Substitutions in an antibody Fv modelled against a FeoA family protein

The target, a FeoA family protein from Sporomusaceae: MNKPLSQLVPGQAGKVSKITGNSAIQRRMVNMGLAVGTKVEVQKYAPLGDPIEIKLKGFNLSLRKAEAALIVADIAADTDNRRAG

The starting Fv: VH: EVQLQESGPSLVKPSQTLSLTCSVTGDSVTSDFRSWIRKFPGNKLEYMGYILPGGITKYHPSLKSRISITRDTSKNQYYLQLNSVTTEDTATYYCASGDMDVWGAGTTVTVSS VL: DIVLTQSPATLSVTPGDSVSLSCRASQSVSDDLHWYQQKSHESPRLLIKYASTLQSGIPSRFSGSGSGTDFTLSINSVETEDFGMYFCQQDYNLPFTFGGGTKLEIK

Predicted structure:
């Protein structure tokens, strides 16, 4: 199933399936390492729910919730609820 | 289909800089993570580092003072530079795509006086 | 650094045997554990991604299992082209690391 990253809870992971928004936004997301096919895992939300820290390719990246909403991830049913590390 | 090919010297003297090129065809060098990996005698593999589509690099901590990964988008190539080599840097060097499902053929570099 | 320990170091078998290769991580890597084959004079070839996902073009006799710290690569009915080195690799935390390898050889 596909969900925006902003709708994942901490510990959920998925593979980026689509980056929405205009071409400039898509290029900026790819430049930060969020290319289609990249596995990402939501680590935590700041106290007010924004920003969101995600993990990809061994490092952490902070996204505004509005940015995370533009990145759609494919989440395998039930198996993507496994605990982080 | 994406193809990668390493090129560079096969022999480098101690204390010199090892410079290798990875030529990318079938894809833009900026569309994916681009990696360097090496295999030592005795079959030990070491992940050396990668460069992100946006140009940020991540390096193995043991190499951080000596390694540089760069690229040239106009030539569709990315590069490994390893400074101050010793005989312990003798290895087969590979470039690979970010998911490491596509690898170059590898180039063997000997560091010897 | 996350250490991946592969066992056995060498596995001698006759074609047709079924085998299992072990990879144990010093701390959890989730399912970010991948398996490669490397034959003599060739580049590594990705077999299994994310512990259990068989890659396109890889024979179905290969399978992977495990999560967290304990992982297994299984080969059902080894064929002559399967002899070579097998490595596990993690990309959960930097630095990314490889296991020391298992040599699969003909008995």
């Amino acid at each position: 199933m596909n969900k925006p990253l902003s709708q994942l809870v901490p510990g959920q992971a998925g593979k980026v399936s689509k980056i929405t928004g205009n071409s400039a936004i898509q290029r900026r997301m790819v430049n930060m390492g969020l290319a289609v096919g990249t596995k990402v895992e939501v680590q935590k939300y700041a106290p007010l729910g924004d920003p969101i820290e995600i993990k990809l390719k061994g490092f952490n990246l902070s996204l505004r919730k509005a940015e995370a909403a533009l990145i759609v991830a494919d989440i395998a049913a039930d198996t993507d609820n496994r605990r982080a590390g | 289909e994406v193809q990668l090919q390493e090129s560079g010297p096969s022999l480098v003297k101690p204390s010199q800089t090892l410079s290798l090129t990875c030529s990318v065809t079938g894809d833009s060098v900026t569309s994916d993570f681009r990696s360097w990996i090496r295999k030592f005698p005795g079959n030990k593999l070491e992940y050396m580092g990668y460069i992100l589509p946006g140009g940020i690099t991540k390096y193995h901590p043991s190499l951080k003072s000596r390694i540089s990964i760069t690229r040239d988008t106009s030539k569709n190539q990315y590069y490994l530079q390893l400074n101050s080599v010793t005989t312990e840097d003798t290895a087969t060097y590979y470039c690979a795509s970010g998911d490491m499902d596509v690898w170059g053929a590898g180039t063997t570099v000997t560091v010897s006086s | 650094d996350i250490v991946l320990t592969q066992s056995p170091a060498t596995l001698s078998v006759t074609p047709g045997d079924s085998v299992s290769l072990s990879c144990r991580a010093s701390q959890s890597v989730s399912d970010d554990l991948h398996w490669y084959q490397q034959k003599s004079h060739e580049s590594p070839r990705l077999l299994i991604k994310y512990a259990s996902t068989l890659q396109s073009g890889i024979p179905s006799r290969f399978s992977g299992s495990g999560s967290g710290t304990d992982f297994t690569l299984s080969i059902n009915s080894v064929e002559t082209e399967d002899f070579g080195m097998y490595f596990c690799q993690q990309d959960y935390n930097l630095p990314f690391t490889f296991g020391g390898g298992t040599k699969l050889e003909i008995k």

The site combined a lysine-rich strand surface (target K15, K39 and K55, along with F59), a loop bearing K57 and G58, and a helical patch at V30 and N31. Binder residues are labelled heavy or light, unlabelled residues are the target's, and numbering is sequential along each chain. Every outcome here came from scoring the interface of a predicted structure, so nothing was measured.

1. The first round combined heavy F33E, light Y50F and light N93D. Heavy F33 had rested against G33 and K57, light Y50 against K15 and K39, and light N93 had hydrogen-bonded to K55. The variant was superior by the score and became the working design. Heavy E33 formed a salt bridge with K57 and light D93 another with K55, while light F50 kept its packing and light Y92 gained a hydrogen bond to E41. Charge pairing plausibly helped, though no substitution was tested alone.

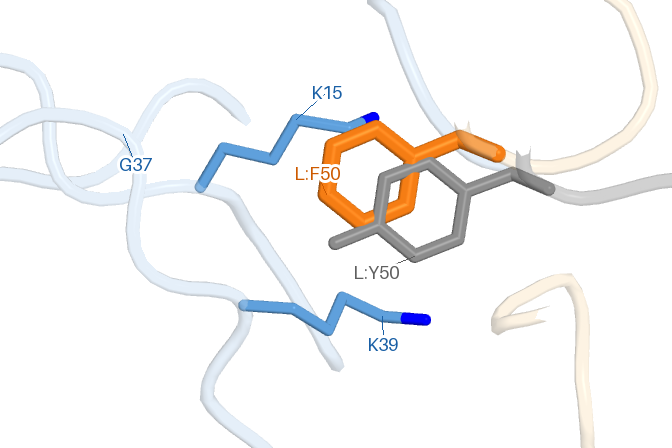
Light Y50F beside target K15, G37 and K39, with the old side chain gray, the new one orange and target residues blue. Each close-up shows one of several predicted models, with close polar atoms joined by dashes; the discussion ignores those that don't recur across predictions.

2. Heavy L52F, light S30G and light F50L came next. Heavy L52 had touched K57 and F59, light S30 had hydrogen-bonded to K39, and light F50 had covered K15 and K39. The calculation strongly disfavored the set. The Fv shifted: heavy F52 also reached T38 and L56, light L50 moved to R82, light G30 lost steady contact, and the heavy E33 salt bridge broke. Adding bulk on one chain while trimming the other may have unseated it.

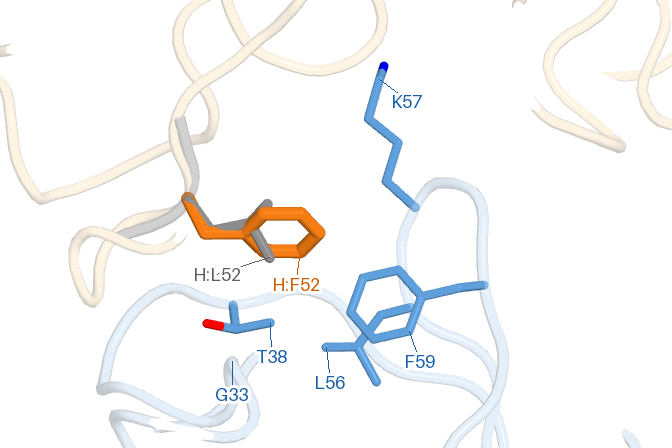
Heavy L52F with target T38, L56, K57 and F59, the old binder overlaid on the new pose.

3. Light Y92Q and light F96W replaced a tyrosine that bonded to E41 and lay against K55, and a phenylalanine that touched K57. The result was far inferior by the score. The new residues hydrogen-bonded to K55 and K57 respectively, but the E41 bond and K55 packing disappeared, perhaps outweighing those gains.

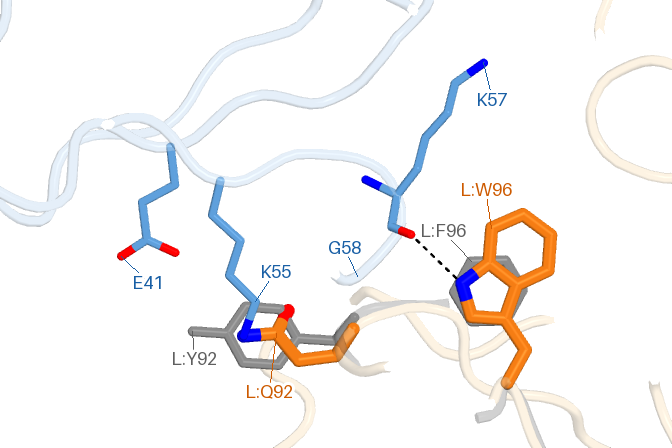
Light Y92Q and light F96W with target E41, K55, K57 and G58.

4. Heavy G54R altered a glycine whose backbone bonded to that of N31, while light F50Y restored the hydroxyl near K15 and K39. This pair was heavily disfavored, and no reliable pose emerged. Since the starting design had accommodated that tyrosine, the likelier cause was losing glycine's small size or backbone freedom.

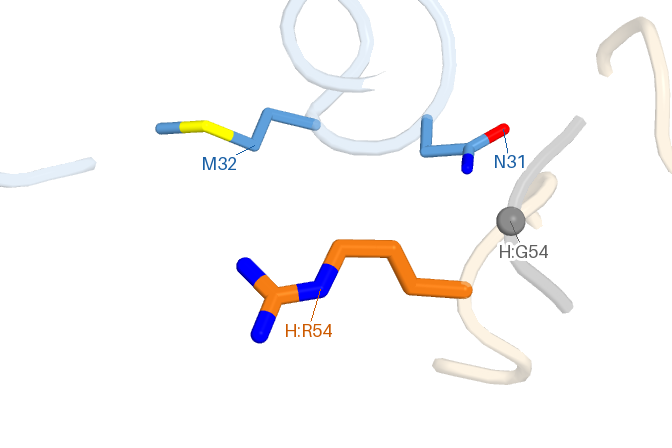
Heavy G54R near target N31 and M32.

5. Light Y92W and light F96W enlarged the rings facing E41, K55 and K57. By the score, this was much inferior to the working design. Light W92 lay against E41 and K55 without the E41 hydrogen bond, and light W96 bonded to the K57 backbone. As in round 3, heavy L52 left K57, suggesting that the shared tryptophan disturbed that lysine's surroundings.

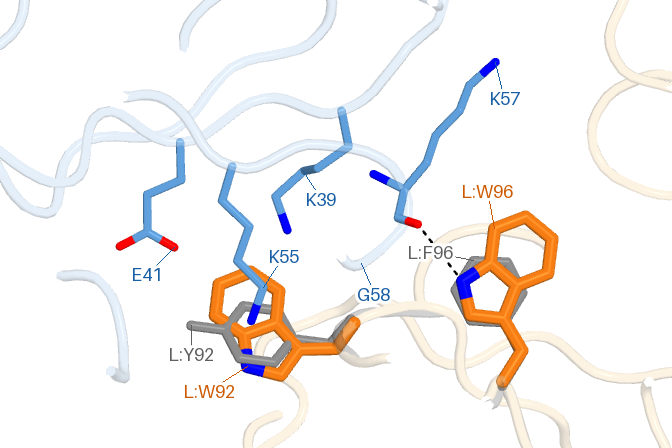
Light Y92W and light F96W among target K39, E41, K55 and K57.

6. Heavy K58M changed a lysine resting on F59, and light Y92R changed the partner of E41 and K55. The calculation disfavored them by a wide margin. Light R92 made a salt bridge with E41, but heavy M58 had no stable contact and light S30 lost K39. An extra positive charge may have been poorly suited to this basic surface.

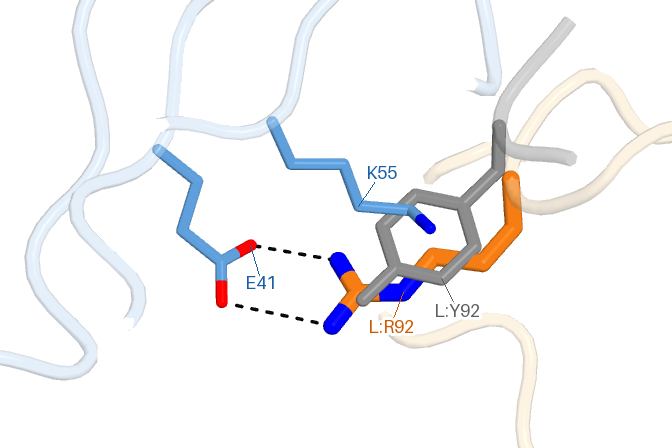
Light Y92R with target E41 and K55.

7. This round tried heavy G54T, light D31K and light Y92Q, at positions that had bonded to N31, paired with K39 and contacted E41 and K55, respectively. It proved far inferior by the score. The Fv could not be placed confidently; repulsion between light K31 and target K39, or loss of the glycine, could have contributed.

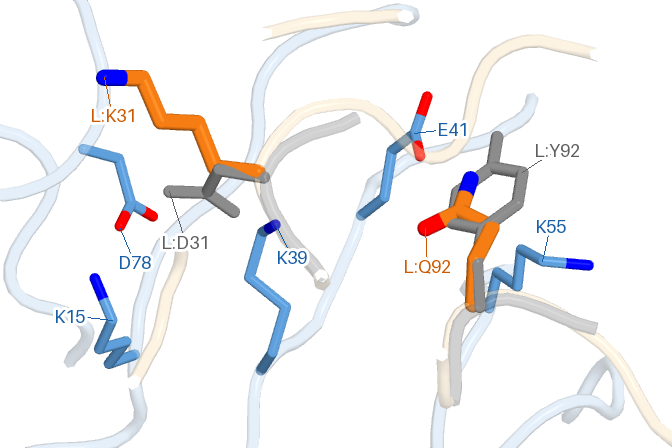
Light Y92Q and light D31K overlaid on the earlier pose, near target K39, E41 and K55.

8. Light F50I, light Y92S and light F96Q removed rings that had lain against K15, K39, K55 and K57. The combination was strongly disfavored and gave no dependable pose. Aromatic faces pack well along the hydrocarbon part of lysine, and that support was probably missed.

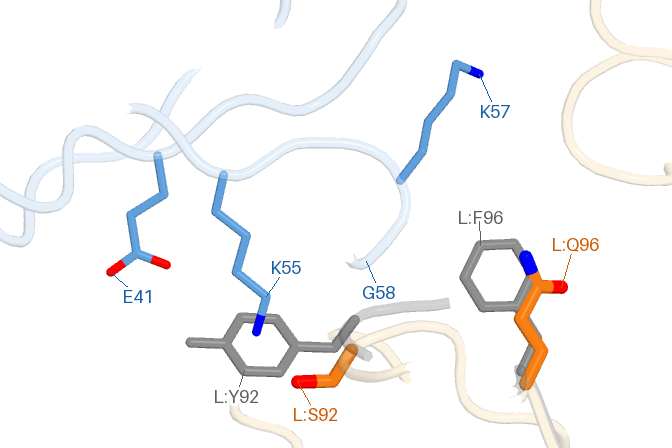
Light Y92S and light F96Q with target E41, K55, K57 and G58.

9. Heavy G54E, light F50L and light Y92W changed the glycine bonded to N31, the ring over K15 and K39, and the tyrosine at E41 and K55. The variant came out greatly inferior by the score. Its placement was uncertain, as with both earlier replacements of heavy G54, which suggested a need for glycine without isolating it.

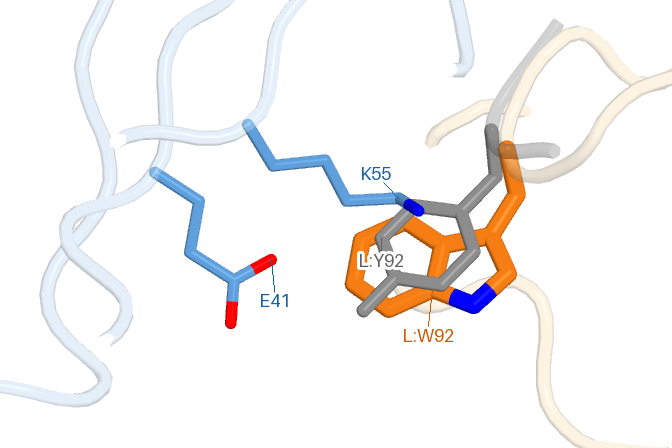
Light Y92W overlaid on the earlier pose, beside target E41 and K55.

10. Heavy D32N and heavy E33L removed two acids, the first without a steady contact and the second paired with K57. The calculation favored this, and both were carried forward. Heavy N32 stayed uninvolved, while heavy L33 and heavy Y50 packed against K57. Light D91 formed a salt bridge with that lysine, and heavy T30 made a backbone hydrogen bond to R27. With heavy D99 already supplying an acid, K57 may have been better served by hydrophobic cover.

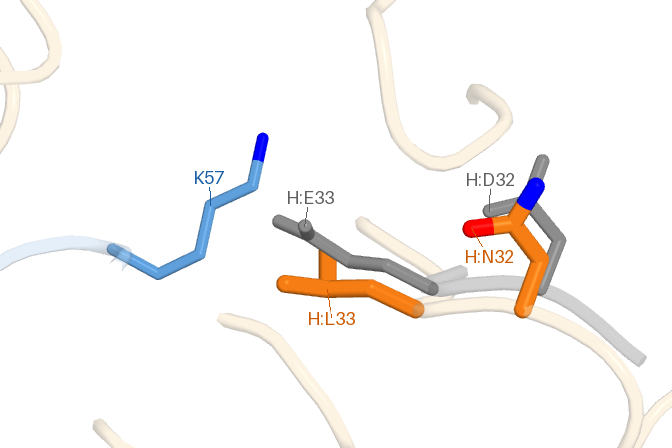
Heavy E33L and heavy D32N with target K57.

11. Heavy P53Q replaced a proline against V30, and heavy G98A a glycine that only grazed K57. The pair was far inferior by the score. Heavy Q53 still touched V30 and heavy A98 made no lasting contact, but the heavy T30, heavy Y50 and light D91 gains of round 10 vanished. Altered loop shape was a possible cause.

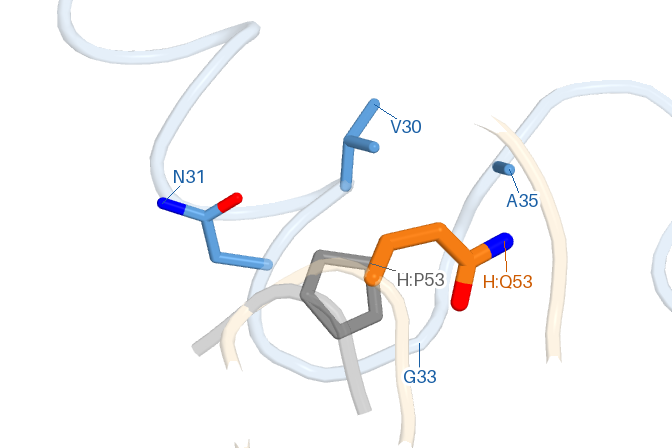
Heavy P53Q near target V30, N31, G33 and A35.

12. Heavy K58M, at the F59 contact, was paired with light D31Q, at the salt bridge to K39. The calculation sharply disfavored the result. Heavy M58 kept F59, whereas light Q31 fell out of contact and heavy T30 lost R27. The missing charge pair seemed the simplest explanation, though the methionine may also have cost something.

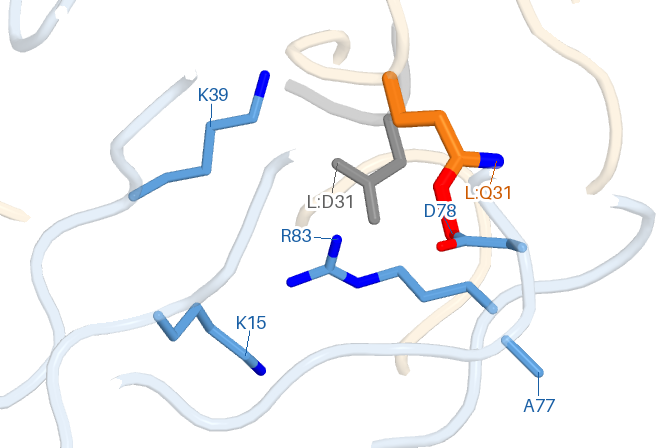
Light D31Q with target K15, K39 and D78.

13. Heavy M100L changed a residue with no regular target contact, and light D32N neutralized an acid paired with K39. This was superior by the score and became the working design. Light N32 both hydrogen-bonded to and packed against K39, light F96 added G58, and heavy L100 remained out of contact. The heavy T30 bond and light D91 salt bridge were lost, so the contacts did not clearly explain the gain; light D31 may have been acid enough for K39.

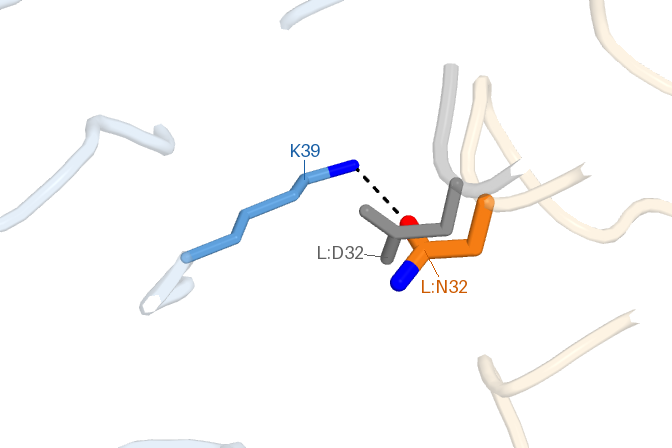
Light D32N beside target K39.

14. Heavy G98R, light D31N and light D93F replaced the glycine near K57 and the acids paired with K39 and K55. They were strongly disfavored. The Fv moved, putting heavy R98 by K3, Q7 and V9, light N31 by K65 and light F93 on P47. Removing two acids and adding a base probably spoiled the match to the original lysines.

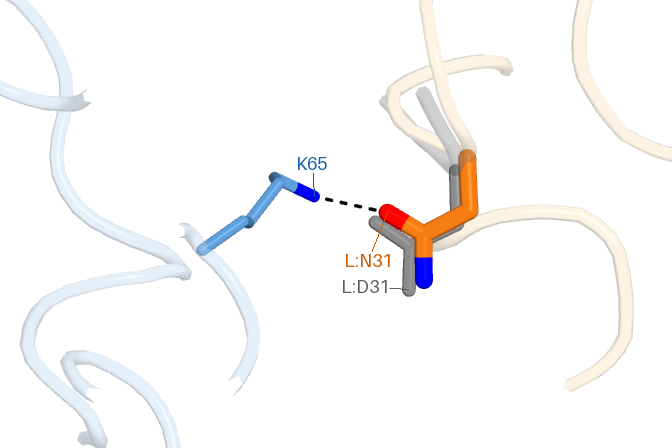
Light D31N with target K65, the old binder overlaid on the new pose.

15. Light S28E added an acid where there had been no steady contact, and light D31K reversed the charge facing K39. Far inferior by the score, the variant had no trustworthy pose. As in round 7, setting lysine against lysine was a likely problem.

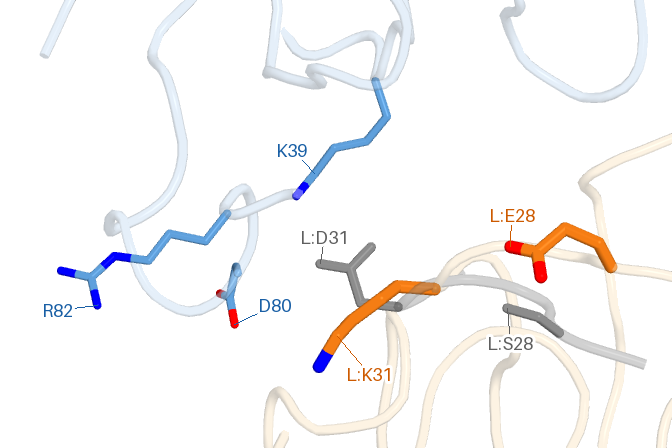
Light D31K and light S28E near target K39, D80 and R82.

16. Heavy K58M, light F50Y and light Y92R revisited the contacts with F59, with K15 and K39, and with E41 and K55. The calculation disfavored them. All three positions kept their packing, light R92 paired with E41 and heavy I56 reached M32, but heavy Y50 stopped packing on K57. Again a salt bridge to E41 came without an overall benefit, possibly because K55 lay so close.

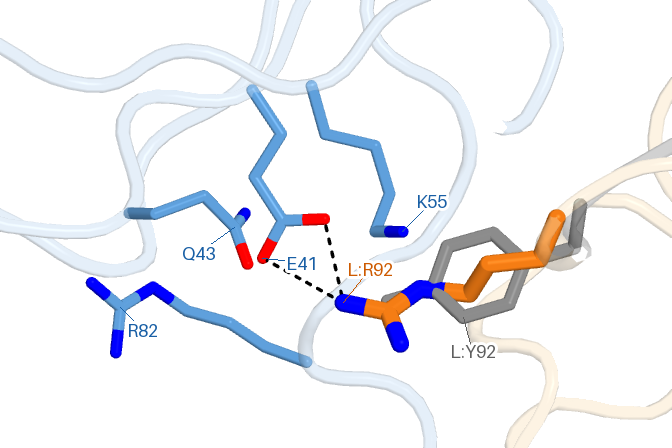
Light Y92R with target E41, Q43, K55 and R82.

17. Light S30E, light Y92D and light F96Y changed the hydrogen-bond partners of K39 and E41 and the ring against K57 and G58. The outcome was much inferior by the score. Light D92 paired with K55 and light Y96 bonded to the K57 backbone, but both original hydrogen bonds were gone and light E30 sat near E41. That acid likely repelled the added negative charge.

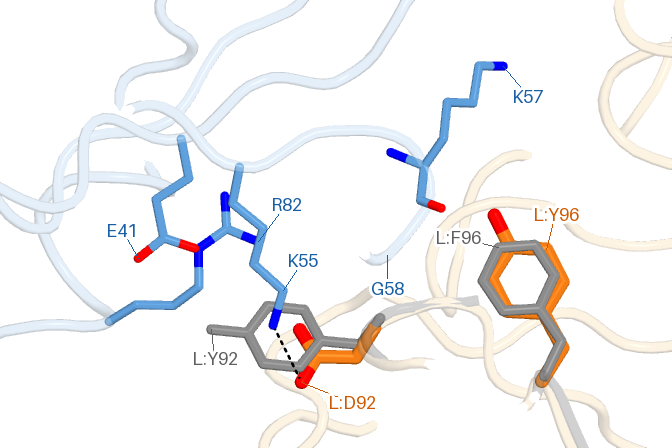
Light Y92D and light F96Y with target E41, K55, K57 and G58.

18. Heavy Y50Q replaced a tyrosine that packed against K57 and bonded to its backbone, while light S30Q and light D31E lengthened two partners of K39. The calculation heavily disfavored this set. Both light residues held K39, but light E31 approached D78, heavy Q50 merely brushed F59, and light Y92 lost its E41 bond. Those losses and the like-charge contact presumably outweighed new light L94 contacts with G58 and F59.

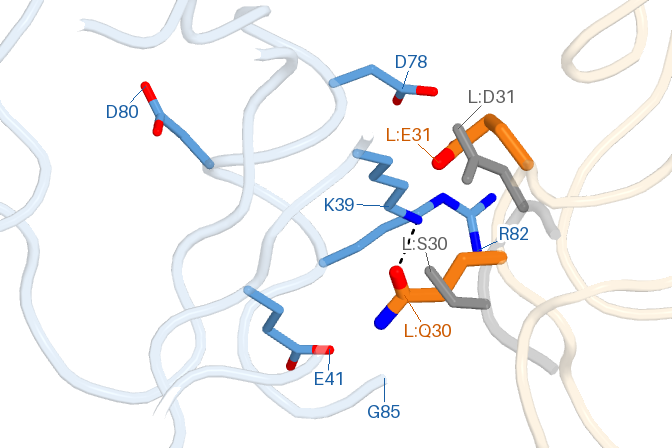
Light D31E and light S30Q near target K39, E41 and D78.

The best design was that of round 13, far superior to the start by the score and with a confidently predicted interface. Relative to the start, it carried heavy D32N, heavy F33L, heavy M100L, light D32N, light Y50F and light N93D.

Its sequence: VH: EVQLQESGPSLVKPSQTLSLTCSVTGDSVTSNLRSWIRKFPGNKLEYMGYILPGGITKYHPSLKSRISITRDTSKNQYYLQLNSVTTEDTATYYCASGDLDVWGAGTTVTVSS VL: DIVLTQSPATLSVTPGDSVSLSCRASQSVSDNLHWYQQKSHESPRLLIKFASTLQSGIPSRFSGSGSGTDFTLSINSVETEDFGMYFCQQDYDLPFTFGGGTKLEIK

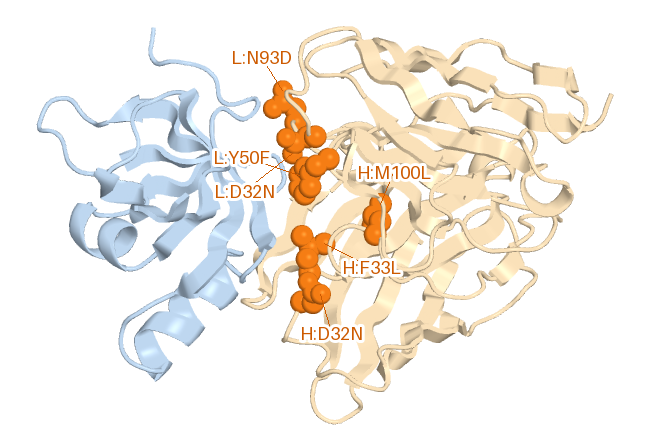
The final complex, with the target pale blue, the binder pale orange and side chains that differ from the start as orange spheres.

The predictions favored meeting the target's central lysines with a well-placed acid plus neutral packing. K39 had light D31, hydrogen bonds from light S30 and light N32, and the ring of light F50. K55 had light D93 and light Y92, whose tyrosine also bonded to E41. K57 had heavy D99, with cover from heavy L33, heavy Y50 and light F96. Heavy P53 and heavy G54 fitted the helix, and heavy L52 and heavy K58 lay against F59.

The calculation disfavored variants that replaced heavy G54, light D31 or light Y92, stripped or enlarged the rings around the lysines, or brought acids close to E41 or D78. Because substitutions always came in groups, these preferences remained inferences about predicted binding.